# Binder design against Rpo11

A phenylalanine on the C-terminal helix of the target lies at the center of this site, between helices 1 and 3 of a 64-residue minibinder. The target is DNA-directed RNA polymerase subunit Rpo11 from Natronomonas pharaonis. All structures and binding outcomes here are computed, not measured.

Target sequence: MDLRVIENLETELAIEIEGEDHTFMNVLKGALLELDGVTAATYDVNPEQSGGQTEPIVTIKTDGSIDPLDALEQGASRVRDKTDAFEEAFEAAA

Starting binder: SLMRRLALKVLDFVFNNDGVTKKDLKEFLIDLKRQIRESGMPDAERDADAFEVAAEKEYDRVYN

This is the structural model for those sequences.
Amino acid sequence: MDLRVIENLETELAIEIEGEDHTFMNVLKGALLELDGVTAATYDVNPEQSGGQTEPIVTIKTDGSIDPLDALEQGASRVRDKTDAFEEAFEAAA
Amino acid sequence: SLMRRLALKVLDFVFNNDGVTKKDLKEFLIDLKRQIRESGMPDAERDADAFEVAAEKEYDRVYN
């Protein structure tokens, strides 16, 4: 997961995530909204741009109790844990 | 990997929708199981069945 920071404020982060699609971004949004202190999470998989396509952008807002970058790391970890658990269930059933 | 992509689709379906029934999940899984069967892997039918078991386990965890 390649990241490019677009905006990094005390309570707001906008970051570009290279190589992901709408499905991953939507799961990540849901995981972020589970975290205490995250007040908003949104994404745009095809931001409006003159002359081309861009990679998906996630925007995270917090209430100040958690740093937005730490929230991103925790949300990504939750997604990874969910997919690992699914894969374990698949392997046990196969 | 195919497994990771399809797992994310199930997570998205169950996690980000409200009021999903098990019947809704089974209907959603039809296309995903077809993708597994068309993957060309040995034992694709067993893998499609195992994938459905894993998906229903995730559904039960979210809704029970």

That phenylalanine, target F86, is initially surrounded by binder A7, V10, F51, A54 and A55. Binder helix 3 continues along target A89, F90, A93 and A94, while helix 1 also reaches target N26 and K82. Each step makes replacements in the parent, the best binder so far.

## Around target F86 and F90

A7M is predicted to outperform the starting binder. Alanine reaches only target F86, whereas methionine extends to E87 and F90, probably filling spare room along the helix. Binder L11 and E58 also settle against F86, although L8 leaves target T83. A7M is carried forward.

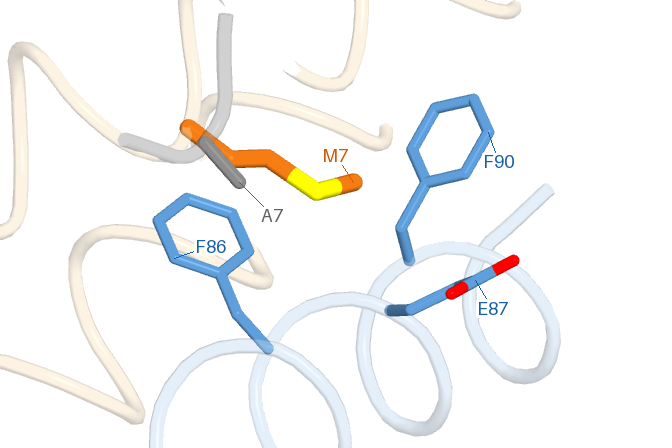
A7M beside target F86, E87 and F90, with the old side chain gray, the new one orange and target residues blue. Dashes in these pictures mark polar contacts in a single prediction; only those that persist from model to model count as bonds in the text.

M7F/D47V/A50V is strongly destabilizing for predicted binding. F7 and V50 meet the same target residues as their predecessors, but V47 loses steady contact with target F90, and binder F15 leaves target G30 and A31. This step alone cannot assign the loss to any one replacement, and the parent stays.

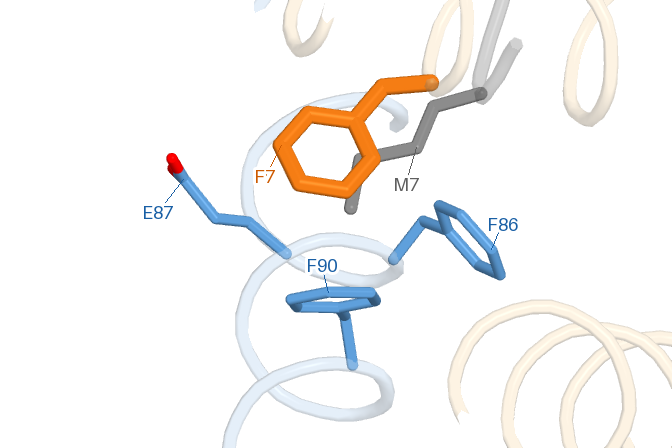
M7F, from the combined replacement, with target F86, E87 and F90.

M7F alone is expected to make the binder bind worse. The ring still meets target F86, E87 and F90, while binder E58 loses F86. Flexible methionine may fit this surface better than a rigid ring. The loss is smaller than in the previous step, suggesting that one or both valines add a cost. M7 is retained.

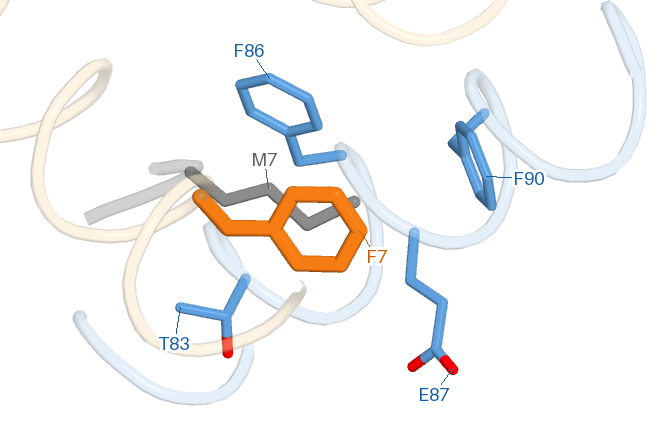
M7F with target T83, F86, E87 and F90.

## Along binder helix 3

For predicted binding, E58R is highly detrimental. Glutamate rests against target F86, but the arginine variant cannot be placed reliably on the target, so its contacts offer no explanation. Repulsion from nearby target K82 is one possibility. The parent is unchanged.

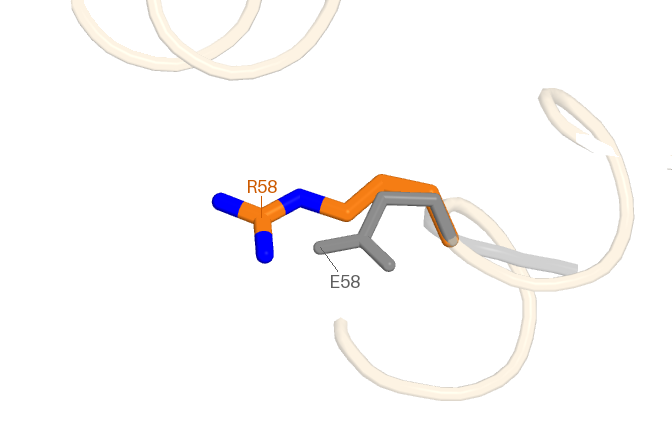
E58R, with the old binder laid onto the new pose.

V53N underperforms the parent in the model. Valine sits against target A93, which asparagine only grazes, and binder F15 loses target G30, A31 and E34. A polar amide is probably a poorer partner for alanine's methyl group, and V53 stays.

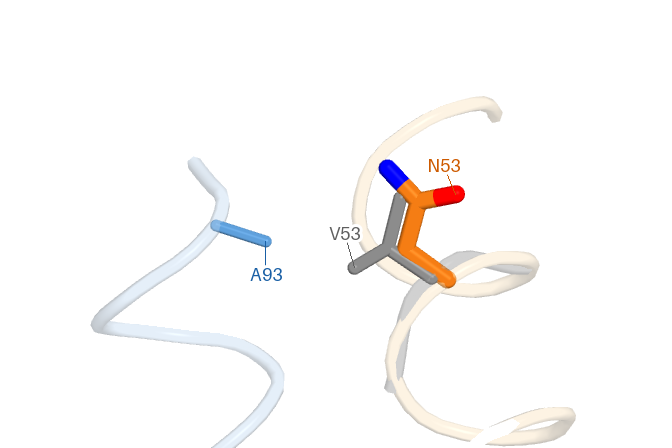
V53N beside target A93.

## Around target K82 and N26

F15D is computed to be strongly stabilizing for binding. Phenylalanine lies across target G30, A31, E34 and K82, and aspartate trades that spread for a salt bridge with K82. A polar group plausibly suits this charged edge better than a wholly nonpolar ring. Binder M7 also shifts from target F90 to T83. This variant becomes the parent.

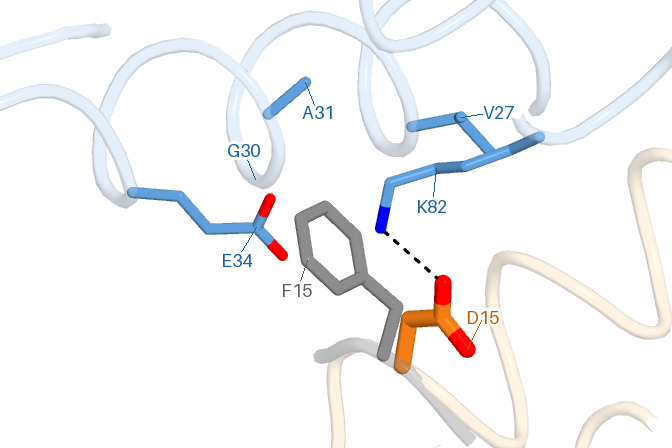
F15D with target V27, G30, A31, E34 and K82.

D12L makes predicted binding much worse. Leucine still touches target N26 but cannot form aspartate's hydrogen bond to it, which may leave the amide short of a partner. A new salt bridge from binder R5 to target D21 does not compensate, and D12 is kept.

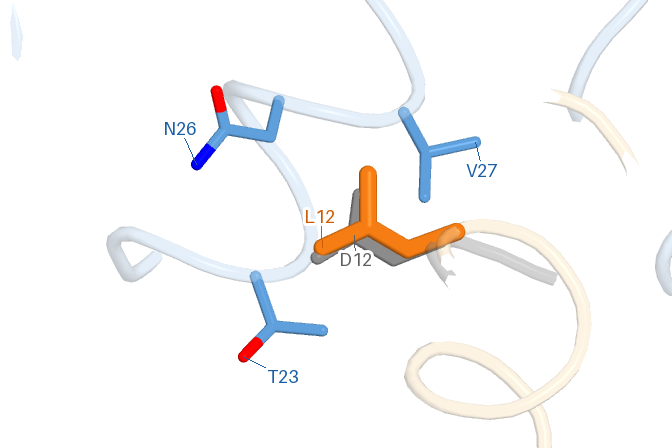
D12L with target T23, N26 and V27.

For modelled binding, D15Y is about neutral. Tyrosine lies against target K82 in place of the salt bridge, and binder R61 no longer holds its like charge near that lysine. The salt bridge thus appears dispensable, perhaps because tyrosine combines packing with a polar tip that phenylalanine lacks. The parent keeps D15.

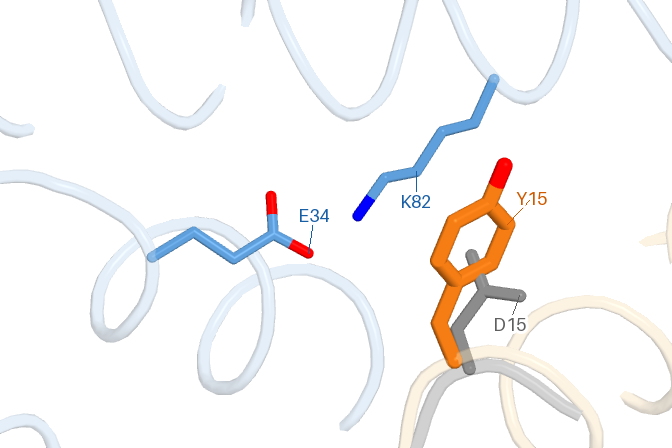
D15Y with target E34 and K82.

## The target's C-terminal stretch

A54L is predicted to fall far short of the parent. Leucine meets target F86, A89 and F90 just as alanine does, but binder V10 loses F86, and M7 and L11 lose target T83. The extra bulk probably disturbs how the neighboring helix sits. A54 stays.

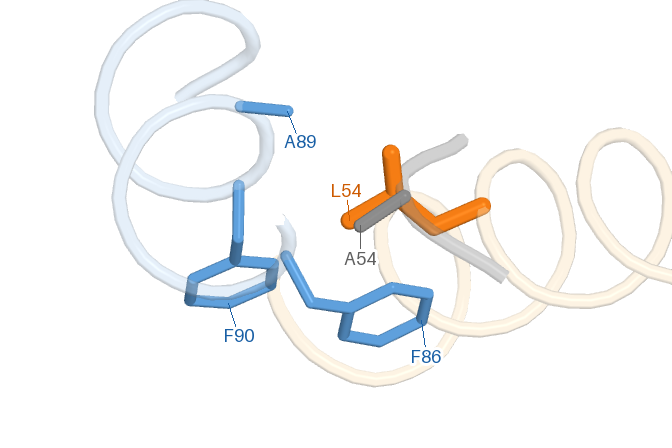
A54L with target F86, A89 and F90.

A50F is destabilizing for binding in the model. Both side chains contact target F90, A93 and A94, so the ring finds no new partner. Binder R46 loses target A94 as K57 gains target A89. The helices seem to approach too closely here to favor a large residue, and A50 is retained.

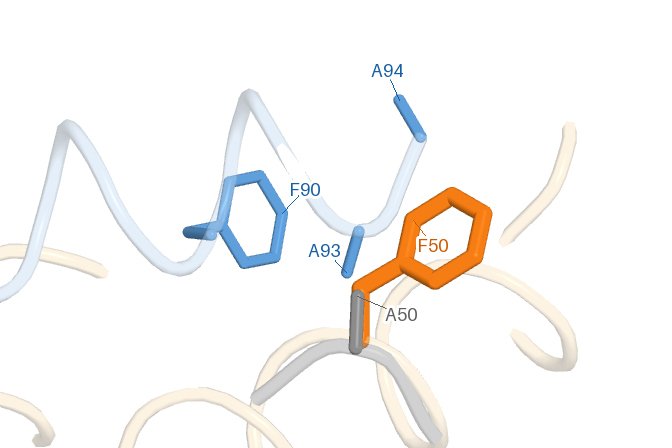
A50F with target F90, A93 and A94.

## Near target E20

R4Y is expected to leave binding about the same. Arginine only brushes target E20 and F24, and tyrosine is similarly marginal against F24, T83 and E87. Neither seems to contribute much, and the parent keeps R4.

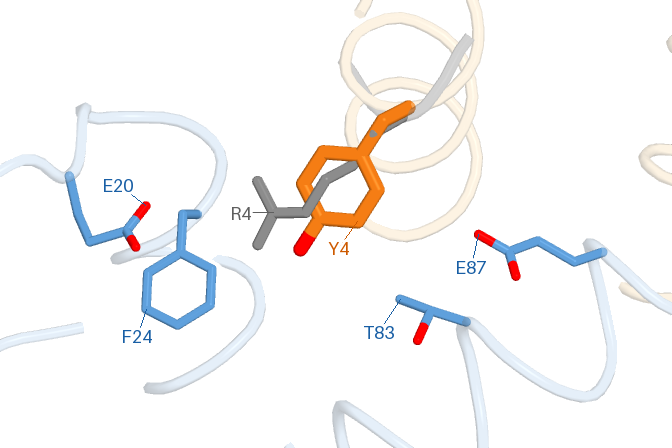
R4Y with target E20, F24, T83 and E87.

## Across target K82 and F86

For predicted binding, L11I/D15Y/E58Q is beneficial. I11 keeps leucine's contacts with target K82 and T83 and adds V27, spanning both target helices. Y15 exchanges the salt bridge for packing against K82. Where E58 has no steady contact in the parent, Q58 rests on target F86 and hydrogen-bonds to the backbone of K82 and F86, consistent with an amide's ability to donate as well as accept.

Because D15Y alone is about neutral, the gain may come from I11, Q58 or the combination, but no variant separates them. All three replacements are carried forward.

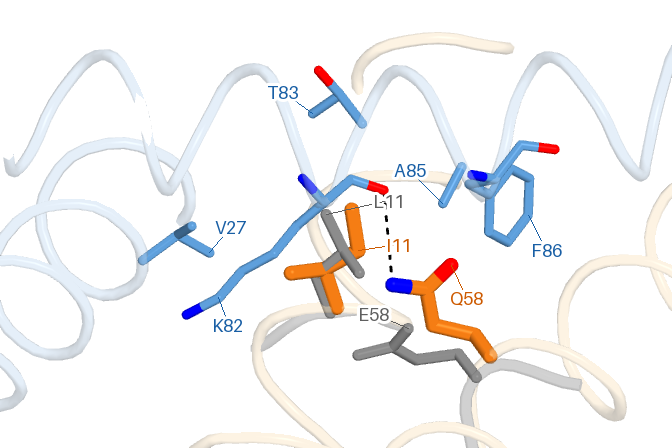
L11I and E58Q with target V27, K82, T83, A85 and F86.

A54W is predicted to make the binder bind far worse. Alanine nestles among target F86, A89 and F90, whereas tryptophan reaches A85 and F86. Binder M3, M7 and V10 lose target F90, E87 and F86, respectively. As with leucine, there appears to be too little room, and the parent stands.

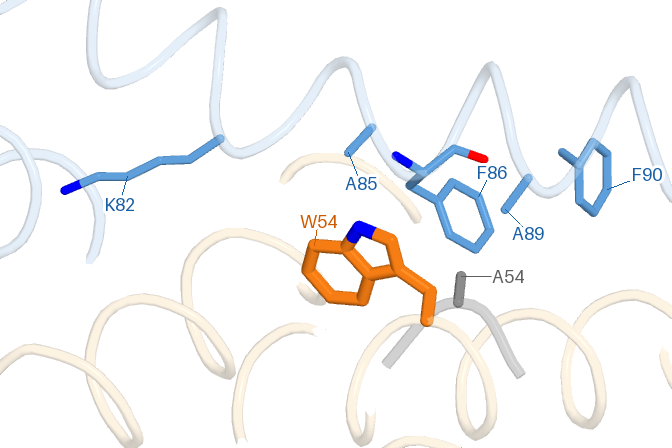
A54W with target K82, A85, F86, A89 and F90.

Y15K underperforms the parent by a wide predicted margin. Lysine gains a salt bridge with target E34, but replaces tyrosine's packing against target K82 with a nearby positive charge. Repulsion is a likely cause, since both aspartate and tyrosine are accepted here. Y15 stays.

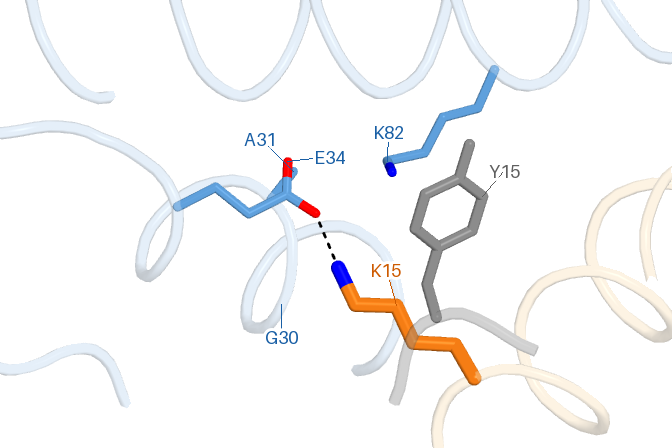
Y15K with target G30, A31, E34 and K82.

## Binder helix 1 and target D21 to V27

M7V/D12E/R46K is computed to destabilize binding. V7 keeps target T83 and F86 but falls short of E87. E12 preserves the hydrogen bond to target N26 while losing V27, and K46 gives up arginine's contact with target A94. Any of these losses could contribute, and none of the replacements is kept.

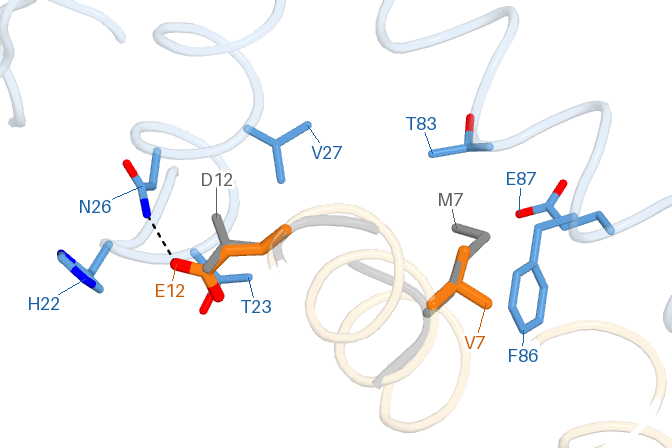
D12E and M7V with target N26, V27, T83, F86 and E87.

D12S makes expected binding worse. Serine still hydrogen-bonds to target N26 but lacks aspartate's close packing with N26 and V27. Taken with leucine, this suggests that the position needs both the bond and a snug fit. D12 remains.

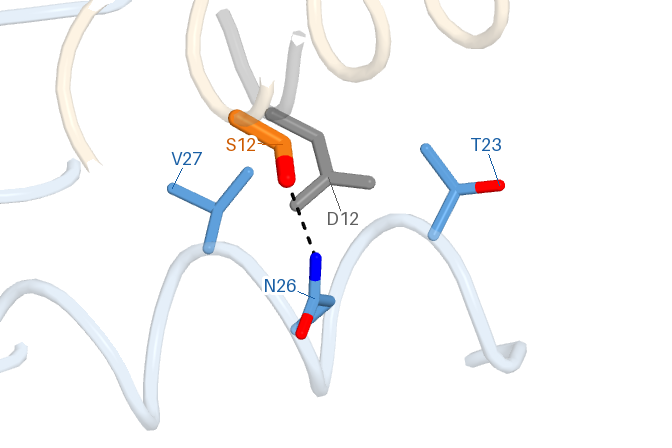
D12S with target T23, N26 and V27.

For predicted binding, R5M is roughly neutral. Both arginine and methionine merely skim target D21, so there is probably little to gain or lose. The parent keeps R5.

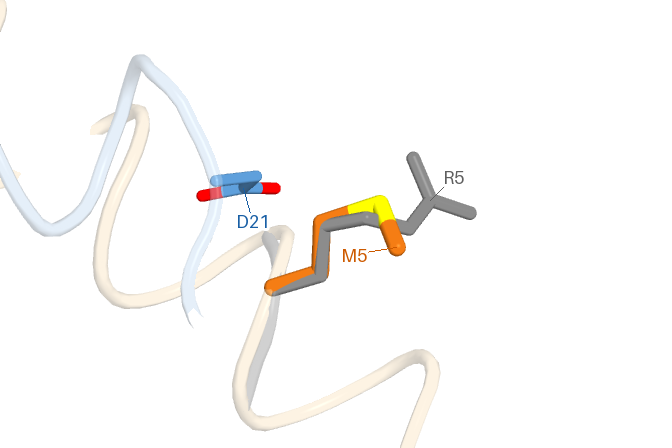
R5M beside target D21.

## The whole interface

The best design carries A7M/L11I/F15Y/E58Q. It is predicted to bind far better than the starting binder, and its interface is modelled with confidence.

Final binder: SLMRRLMLKVIDFVYNNDGVTKKDLKEFLIDLKRQIRESGMPDAERDADAFEVAAEKQYDRVYN

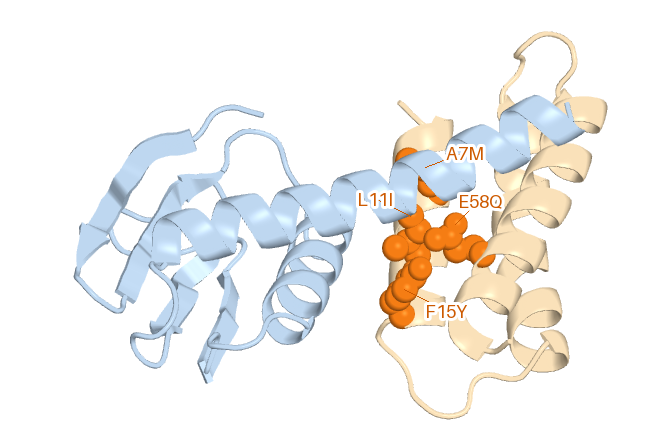
The final complex, with the target pale blue, the binder pale orange and side chains that differ from the start as orange spheres.

The predictions favor a closely fitted nonpolar surface around target F86 and F90, supplied by binder M3, M7, V10, A50, F51 and A54. Position 7 does best with flexible methionine, ahead of both alanine and phenylalanine. Positions 50 and especially 54 favor a small side chain, and position 53 prefers valine to a polar amide opposite target A93.

Beside this core, the predictions favor aspartate at binder position 12 for both hydrogen bonding and packing at target N26, and aspartate or tyrosine at 15 next to target K82. Binder I11 and Q58 are favored as a set with Y15, while the replacements tried at 4 and 5 matter little. The choices to avoid are bulk at 50 or 54, a nonpolar or shortened side chain at 12, phenylalanine at 7 or 15, and positive charge at 15 or 58.